User: A phenylalanine at the end of a helix, with aspartates close by on both sides, marks this site on the YiiD C-terminal domain-containing protein from Actinomycetota. I have that target and a 68-residue minibinder.

Target: MENMPTQVPMVGTLNIEYLELNADHALLRMPDQPEYHNHIGGIHAGAMFTLAETASGAIVLAEFGDKFDRVVPLAVQATIRYLKVAMGPLTAEATMNATVDEVLADLESGTRPEFTVDVAIRDESGTQTGAMTIIWTLKRLKK

Starting binder: MKRIEDMTDEELEAEIVEKFPYIYVAYKKAKKSGNLKVVVKILKRFFGFTEEEAERMVRVAEEYDKRQ

Predicted structure:
Amino acid sequence: MENMPTQVPMVGTLNIEYLELNADHALLRMPDQPEYHNHIGGIHAGAMFTLAETASGAIVLAEFGDKFDRVVPLAVQATIRYLKVAMGPLTAEATMNATVDEVLADLESGTRPEFTVDVAIRDESGTQTGAMTIIWTLKRLKK
Amino acid sequence: MKRIEDMTDEELEAEIVEKFPYIYVAYKKAKKSGNLKVVVKILKRFFGFTEEEAERMVRVAEEYDKRQ
């Protein structure tokens, strides 16, 4: 209990900031930090992955967090494309591709729902440097 | 870098609002669904807070919400 903990040590290390978080949309920012540059001065691929995954997880928490006493969210699959060398501060914009009502209907029917979140990673100029598609599920807790 | 136990309520509110807005979002969603106890469970299970810390964070979020 030395400092206020972060939910993921990598998130805290990257100094990720939440710019916007509401239903089905999240916008996060990672400031430029020399410690996370690759050998050519661009942002390390792992940091970009973490930024995108964090943005996706923020939507899941915002939409379904009130159910986490009965379900646990699990990432099923993530695919990321590194489109350009990423320089400077980056943003990640996450959008959920299914409606909350559709996911909840599947859950209530006894099915294990799957839904997709898409994340666009951009630099300060607005150029997209990466893209992630991630599939989530909600697994019912045994008790 | 202060420990939660060393923060004033005002300091903790600023941390929640500025650095961890997902806590306030989770609070709002749980309030709307009538399941505020889940926020304490989220903070303990997924974020590693003690029960006392989680309960205080929920109270701080609640006070912030009253002013919005």

Where does the design stand?

Reply: The phenylalanine is the target's F68, and the starting binder has no reliably predicted position on the protein. All structures here, and all verdicts on whether binding rises, falls or holds, come from computation rather than measurement. Each candidate is compared with the template, the best design so far.

User: What does F20L do in the binder's first helix?

Reply: Without a dependable pose, F20 has no contacts to assign. The candidate ranks about the same. It is still not placed with confidence, and the starting sequence remains the template.

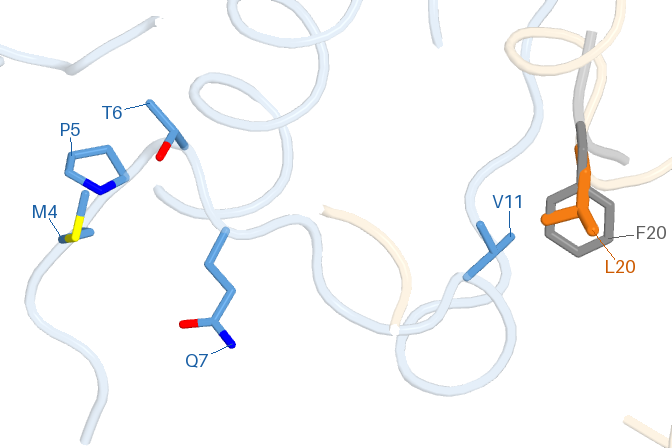
F20L near target M4, P5, T6, Q7 and V11, with the old side chain gray, the new one orange and target residues blue. Only one of the repeated predictions is pictured each time, with dashes for its possible hydrogen bonds; some don't hold up in repeat predictions, and the text doesn't count them.

User: And E18R, in the same helix?

Reply: E18 likewise has no known partner. Predicted affinity increases, and this becomes the template. The binder now has a defined pose, though R18 only grazes target Y18. So little contact explains little, but reversing the charge may suit a site carrying the acidic E17, E63, D66 and D69.

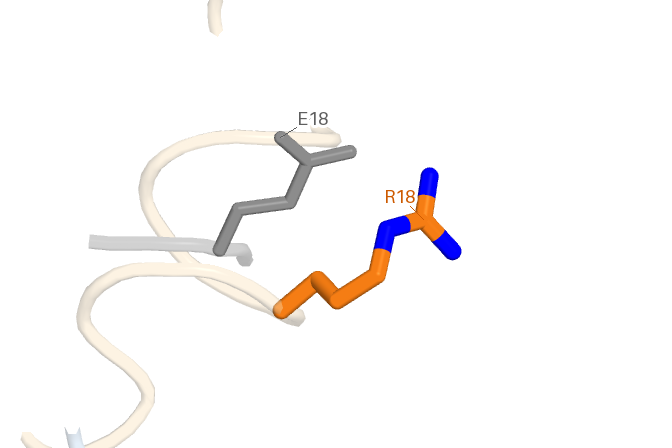
E18R, with no target residue near enough to draw.

User: What about P21L/S33K/F46Y?

Reply: In the first helix, P21 rests on target Y18, and S33 touches and hydrogen-bonds to target D66. F46, in the second helix, lies against target F68 and V72. The calculation disfavors the combination. The pose becomes uncertain, and no single mutation can be blamed.

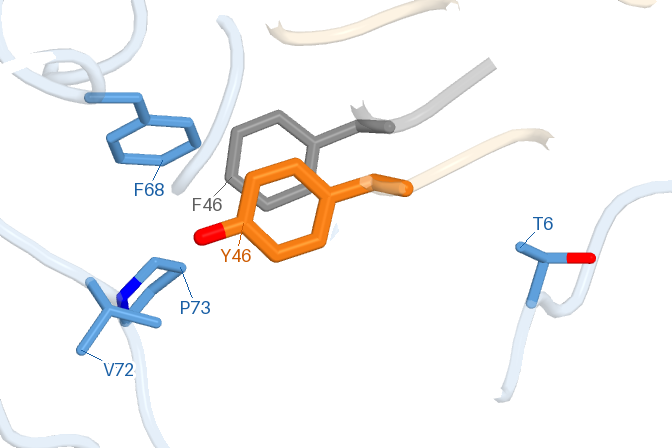
F46Y with target T6, F68, V72 and P73.

User: How does F20Y/S33K/F49M fare?

Reply: Besides replacing that same serine, it alters F20, which contacts target P5 and Y18, and the loop residue F49, which contacts target M4 and Q7. Computed binding goes down sharply, with no trustworthy pose. S33K is common to both triple mutants, making it a suspect, but it is not isolated.

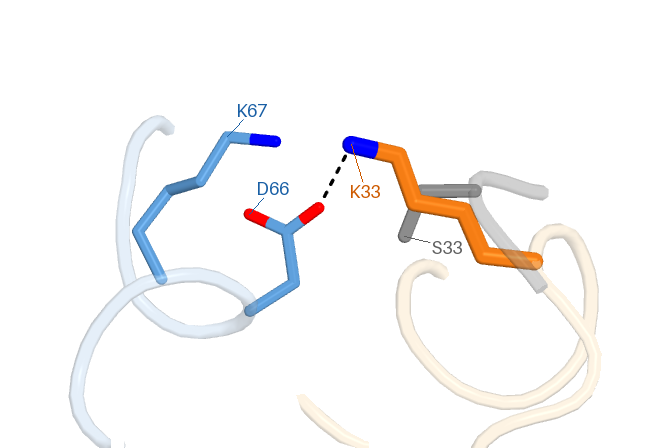
S33K with target D66 and K67.

User: Suppose the only mutation is K29L.

Reply: K29, in the first helix, hydrogen-bonds to the backbone of target E63 and leans on D66. This candidate ranks far lower and cannot be placed reliably. Leucine's side chain has neither a hydrogen-bond donor nor a charge, so it probably gives up an anchor on this acidic stretch.

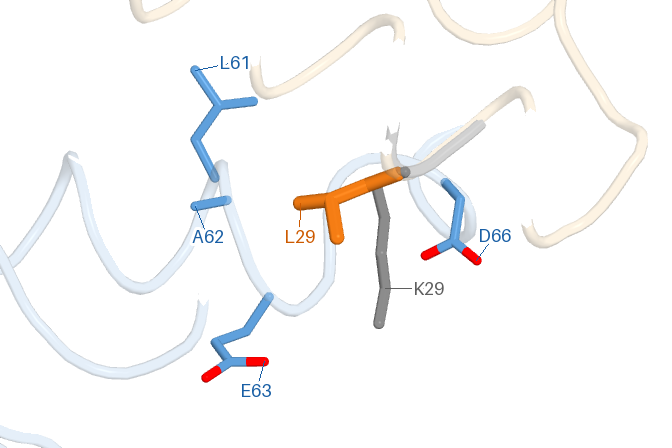
K29L overlaid on the earlier design's pose, with target L61, A62, E63 and D66.

User: What happens with A26V?

Reply: A26, roughly a helical turn earlier, hardly reaches target L61. The mutation is expected to enhance affinity and joins the template. Valine sits properly against L61, its two extra methyl groups presumably filling a hydrophobic gap.

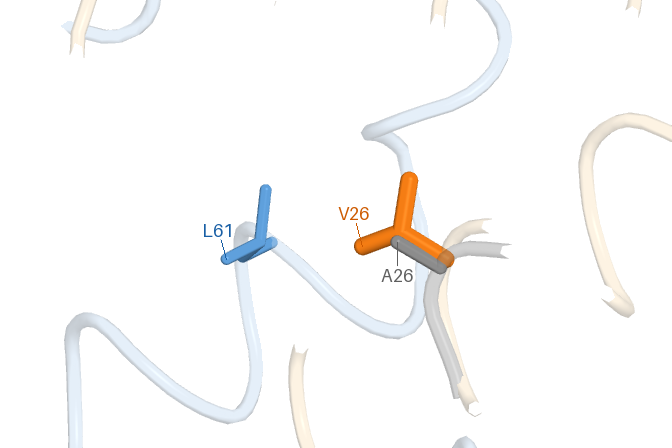
A26V with target L61.

User: And K19R/R45E/F46Y together?

Reply: K19, in the first helix, brushes target Y18. In the second, R45 brushes target F68 and L141, while F46 contacts F68 and V72. The set is favored by the calculation, and all three carry forward. R19 still only skims Y18, E45 has no lasting contact, and Y46 lies on F68 and P73. The tyrosine's fit may help, but the credit cannot be divided.

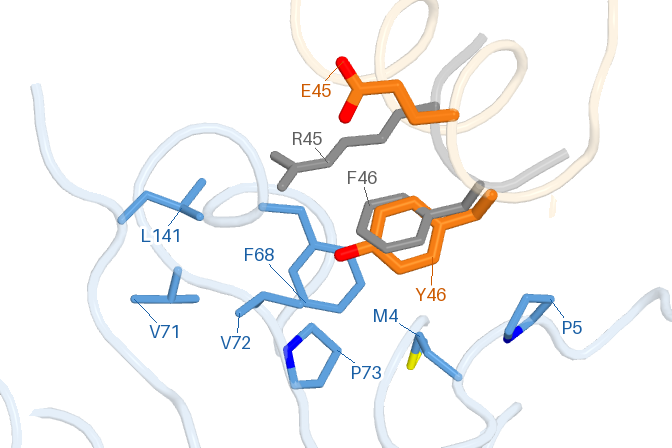
F46Y and R45E with target M4, P5, F68, V71, V72, P73 and L141.

User: What does Y22A do?

Reply: Y22 extends from the first helix onto target Y18 and L61. Predicted affinity decreases. Alanine keeps only L61, the binder shifts, and its S33 no longer nestles against target D66. In this template, apparently, nothing makes up for the missing ring.

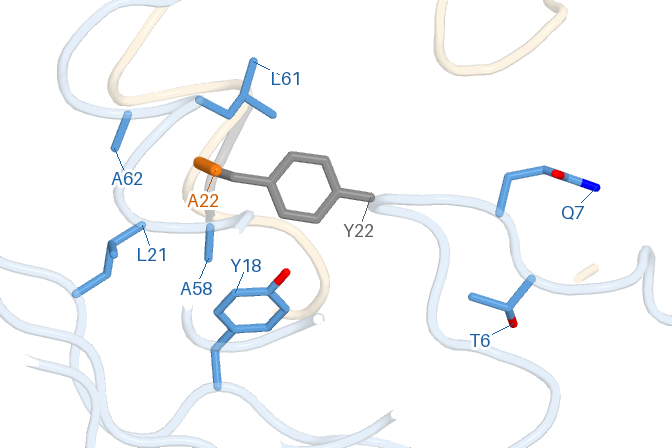
Y22A with target T6, Q7, Y18, L21, A58, L61 and A62.

User: What about P21L alone?

Reply: The proline's partner is target Y18. The calculation strongly disfavors the swap. Leucine reaches both Y18 and the target's own L21, and the pose moves. Binder R18 gains a salt bridge with target E17 and a backbone hydrogen bond with Y18, but K29 loses its bond to the E63 backbone. With its present neighbors, leucine may gain at one end of the helix at the other's expense.

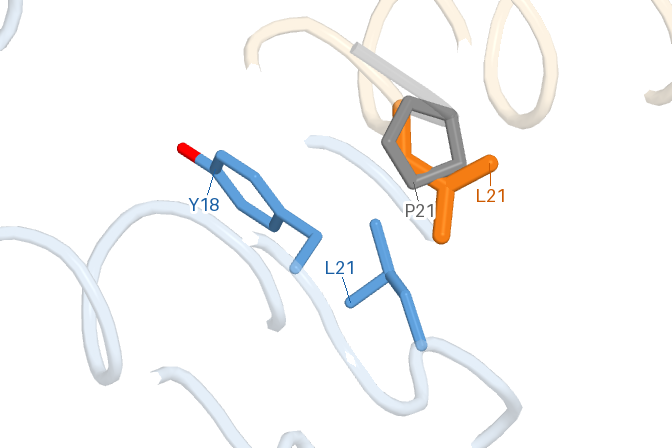
P21L with target Y18 and L21.

User: How about K41M, in the second helix?

Reply: K41 lies against target D69. The candidate ranks lower. Methionine touches F68 as well as D69, but binder S33 loses its hydrogen bond and packing with target D66. That loss, or removing a positive charge beside an aspartate, may outweigh the added contact here.

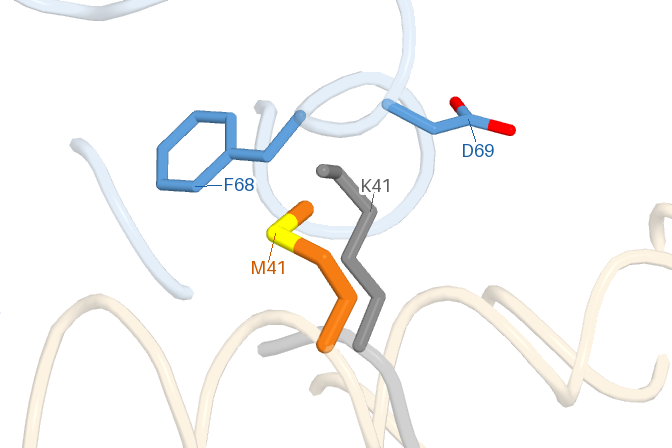
K41M with target F68 and D69.

User: And V38I?

Reply: V38, also in the second helix, sits against target D66, F68 and D69. The mutation is expected to reduce affinity greatly. Isoleucine keeps those partners, but the binder moves: its P21 picks up target L21, V25 loses that residue, and S33 parts from D66. The spot seems too tight for another carbon.

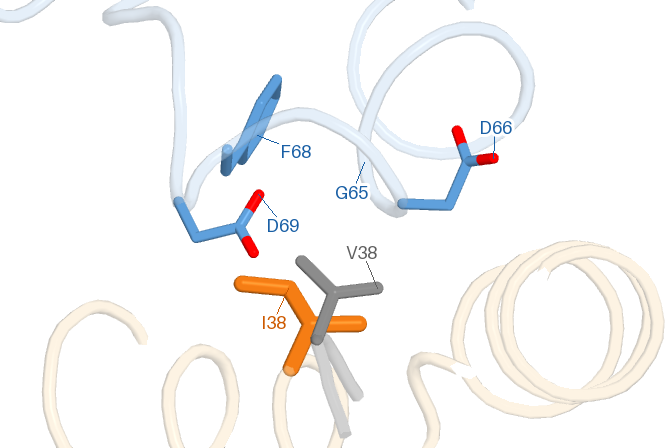
V38I with target G65, D66, F68 and D69.

User: What does K29R do?

Reply: It replaces the lysine that bonds to the target's E63 backbone and touches D66. Computed binding goes down. Arginine bonds to the A62 backbone instead, contacts E63 and D66, and forms a salt bridge with E63, while binder S33 loses packing on D66. The contacts don't readily explain the drop; lysine's smaller tip may simply fit better.

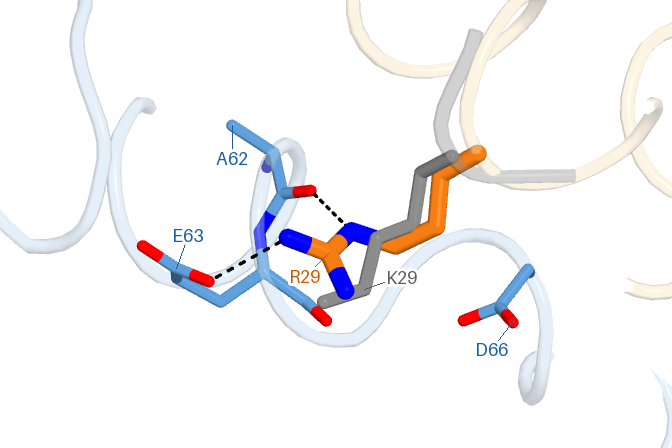
K29R with target A62, E63 and D66.

User: What about V38I/K41M/Q68E?

Reply: V38 touches target D66, F68 and D69, K41 touches D69, and the binder's terminal Q68 has no regular partner. Predicted affinity decreases steeply. I38 adds target K67, M41 touches only F68, and E68 stays free. In the shifted pose, R18 bonds with target E17 and Y18, and K29 with the A62 backbone. However, V25 leaves target L21 and S33 leaves D66, just as with V38I alone, so crowding by isoleucine may again contribute.

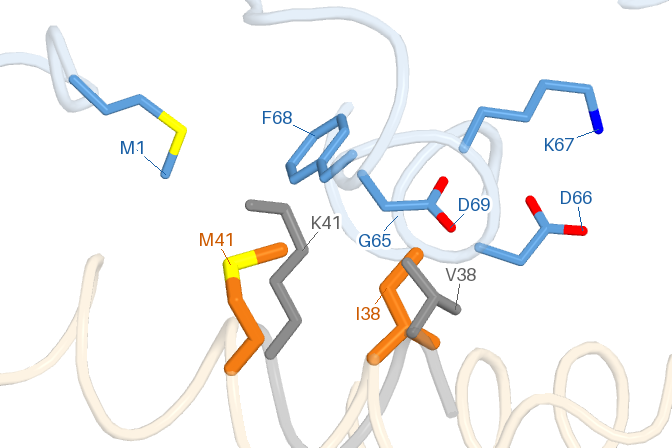
V38I and K41M with target M1, G65, D66, K67, F68 and D69.

User: And P21L/Y22A/K41M?

Reply: In the template, P21 contacts target Y18, Y22 contacts Y18 and L61, and K41 contacts D69. This candidate ranks higher and becomes the template, although each mutation alone was disfavored.

The binder repositions. Its L21 meets target Y18 and L21, A22 fits against Y18, L61 and A62, and M41 covers F68 and D69. R18 gains the E17 salt bridge and the backbone bond with Y18, and R19 hydrogen-bonds to target N15, though S33 lets go of D66. Plausibly, shrinking residue 22 lets the helix settle where the new leucine fits, but methionine's share cannot be separated out.

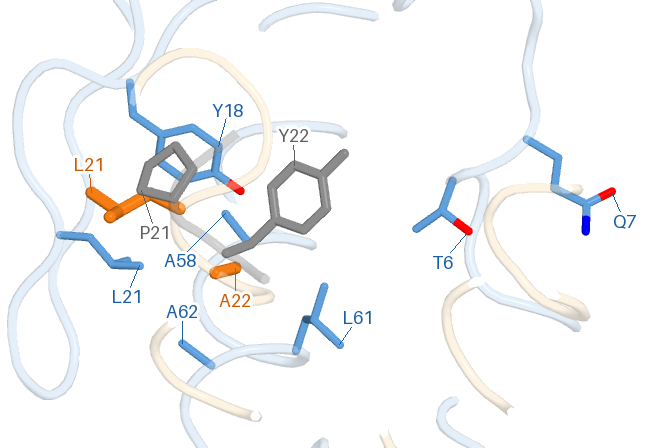
Y22A and P21L with target T6, Q7, Y18, L21, A58, L61 and A62.

User: What does R19W do from there?

Reply: R19 supplies that hydrogen bond to target N15. The calculation disfavors tryptophan by a wide margin. Its ring lies across N15, I16 and E17 without the bond, and binder K29 loses a hydrogen bond to the target's A62 backbone. This polar edge probably suits a flexible, charged donor better than a bulky ring.

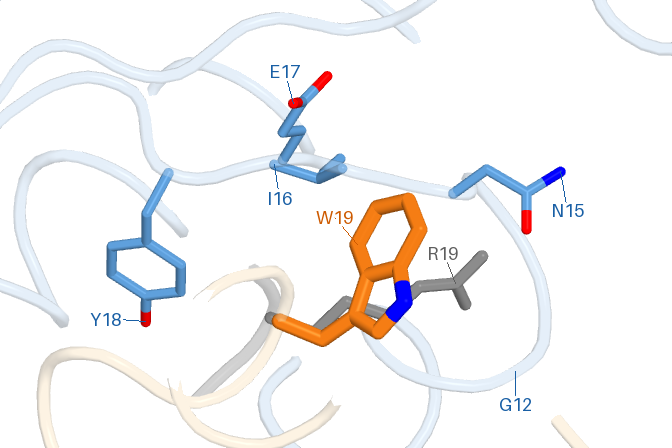
R19W with target G12, N15, I16, E17 and Y18.

User: How does V25F/A30Y/I42Q fare?

Reply: In the first helix, V25 rests on target A62 and A30 scarcely meets D66. In the second, I42 contacts target L61, G65 and F68. Computed binding goes down a long way, and no dependable pose remains. The two rings may crowd the target helix, and glutamine puts a polar group on a hydrophobic patch, but these effects are not separated.

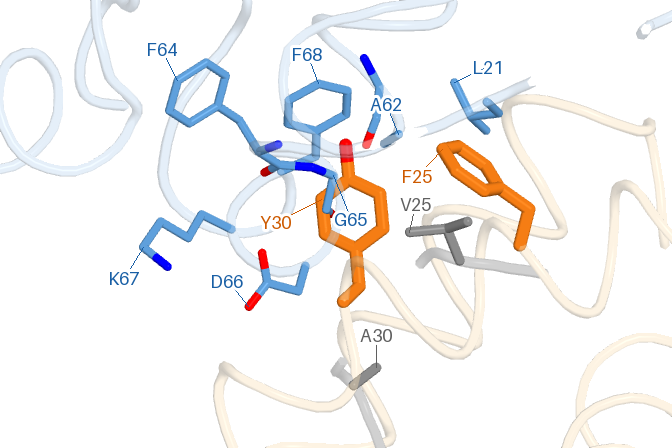
V25F and A30Y overlaid on the earlier design's pose, with target L21, L61, A62, F64, G65, D66, K67 and F68.

User: Which design is best overall?

Reply: The template carrying E18R/K19R/P21L/Y22A/A26V/K41M/R45E/F46Y. It ranks far higher than the start, and its interface is confidently predicted.

Final binder: MKRIEDMTDEELEAEIVRRFLAIYVVYKKAKKSGNLKVVVMILKEYFGFTEEEAERMVRVAEEYDKRQ

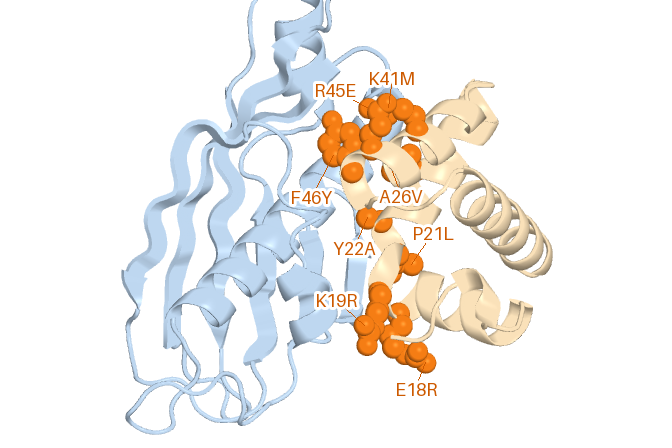
The whole final complex, with the target pale blue, the binder pale orange and side chains that differ from the start as orange spheres.

User: So what does this target want from a binder?

Reply: The predictions favor two helices making a close hydrophobic fit around target L61, A62, G65 and F68. The first presents compact side chains, A22, V25 and V26, with the binder's L21 reaching target Y18 and L21. The second surrounds F68 with V38, M41, I42 and Y46, while F47 adds contact with L61.

Around that core, they favor positive charges and hydrogen-bond donors: R18 at target E17, R19 at N15, and K29 at E63 and the backbone there. The binder's loop residue N35 bonds to target D69 and the D66 backbone.

They disfavor leucine or arginine at binder position 29, tryptophan at 19 and even one extra carbon at 38, and they cast doubt on large rings at 25 and 30 or a polar residue at 42. Leucine at 21, alanine at 22 and methionine at 41 are favored as a set but not singly, so an added contact is best judged by how the whole binder is predicted to settle.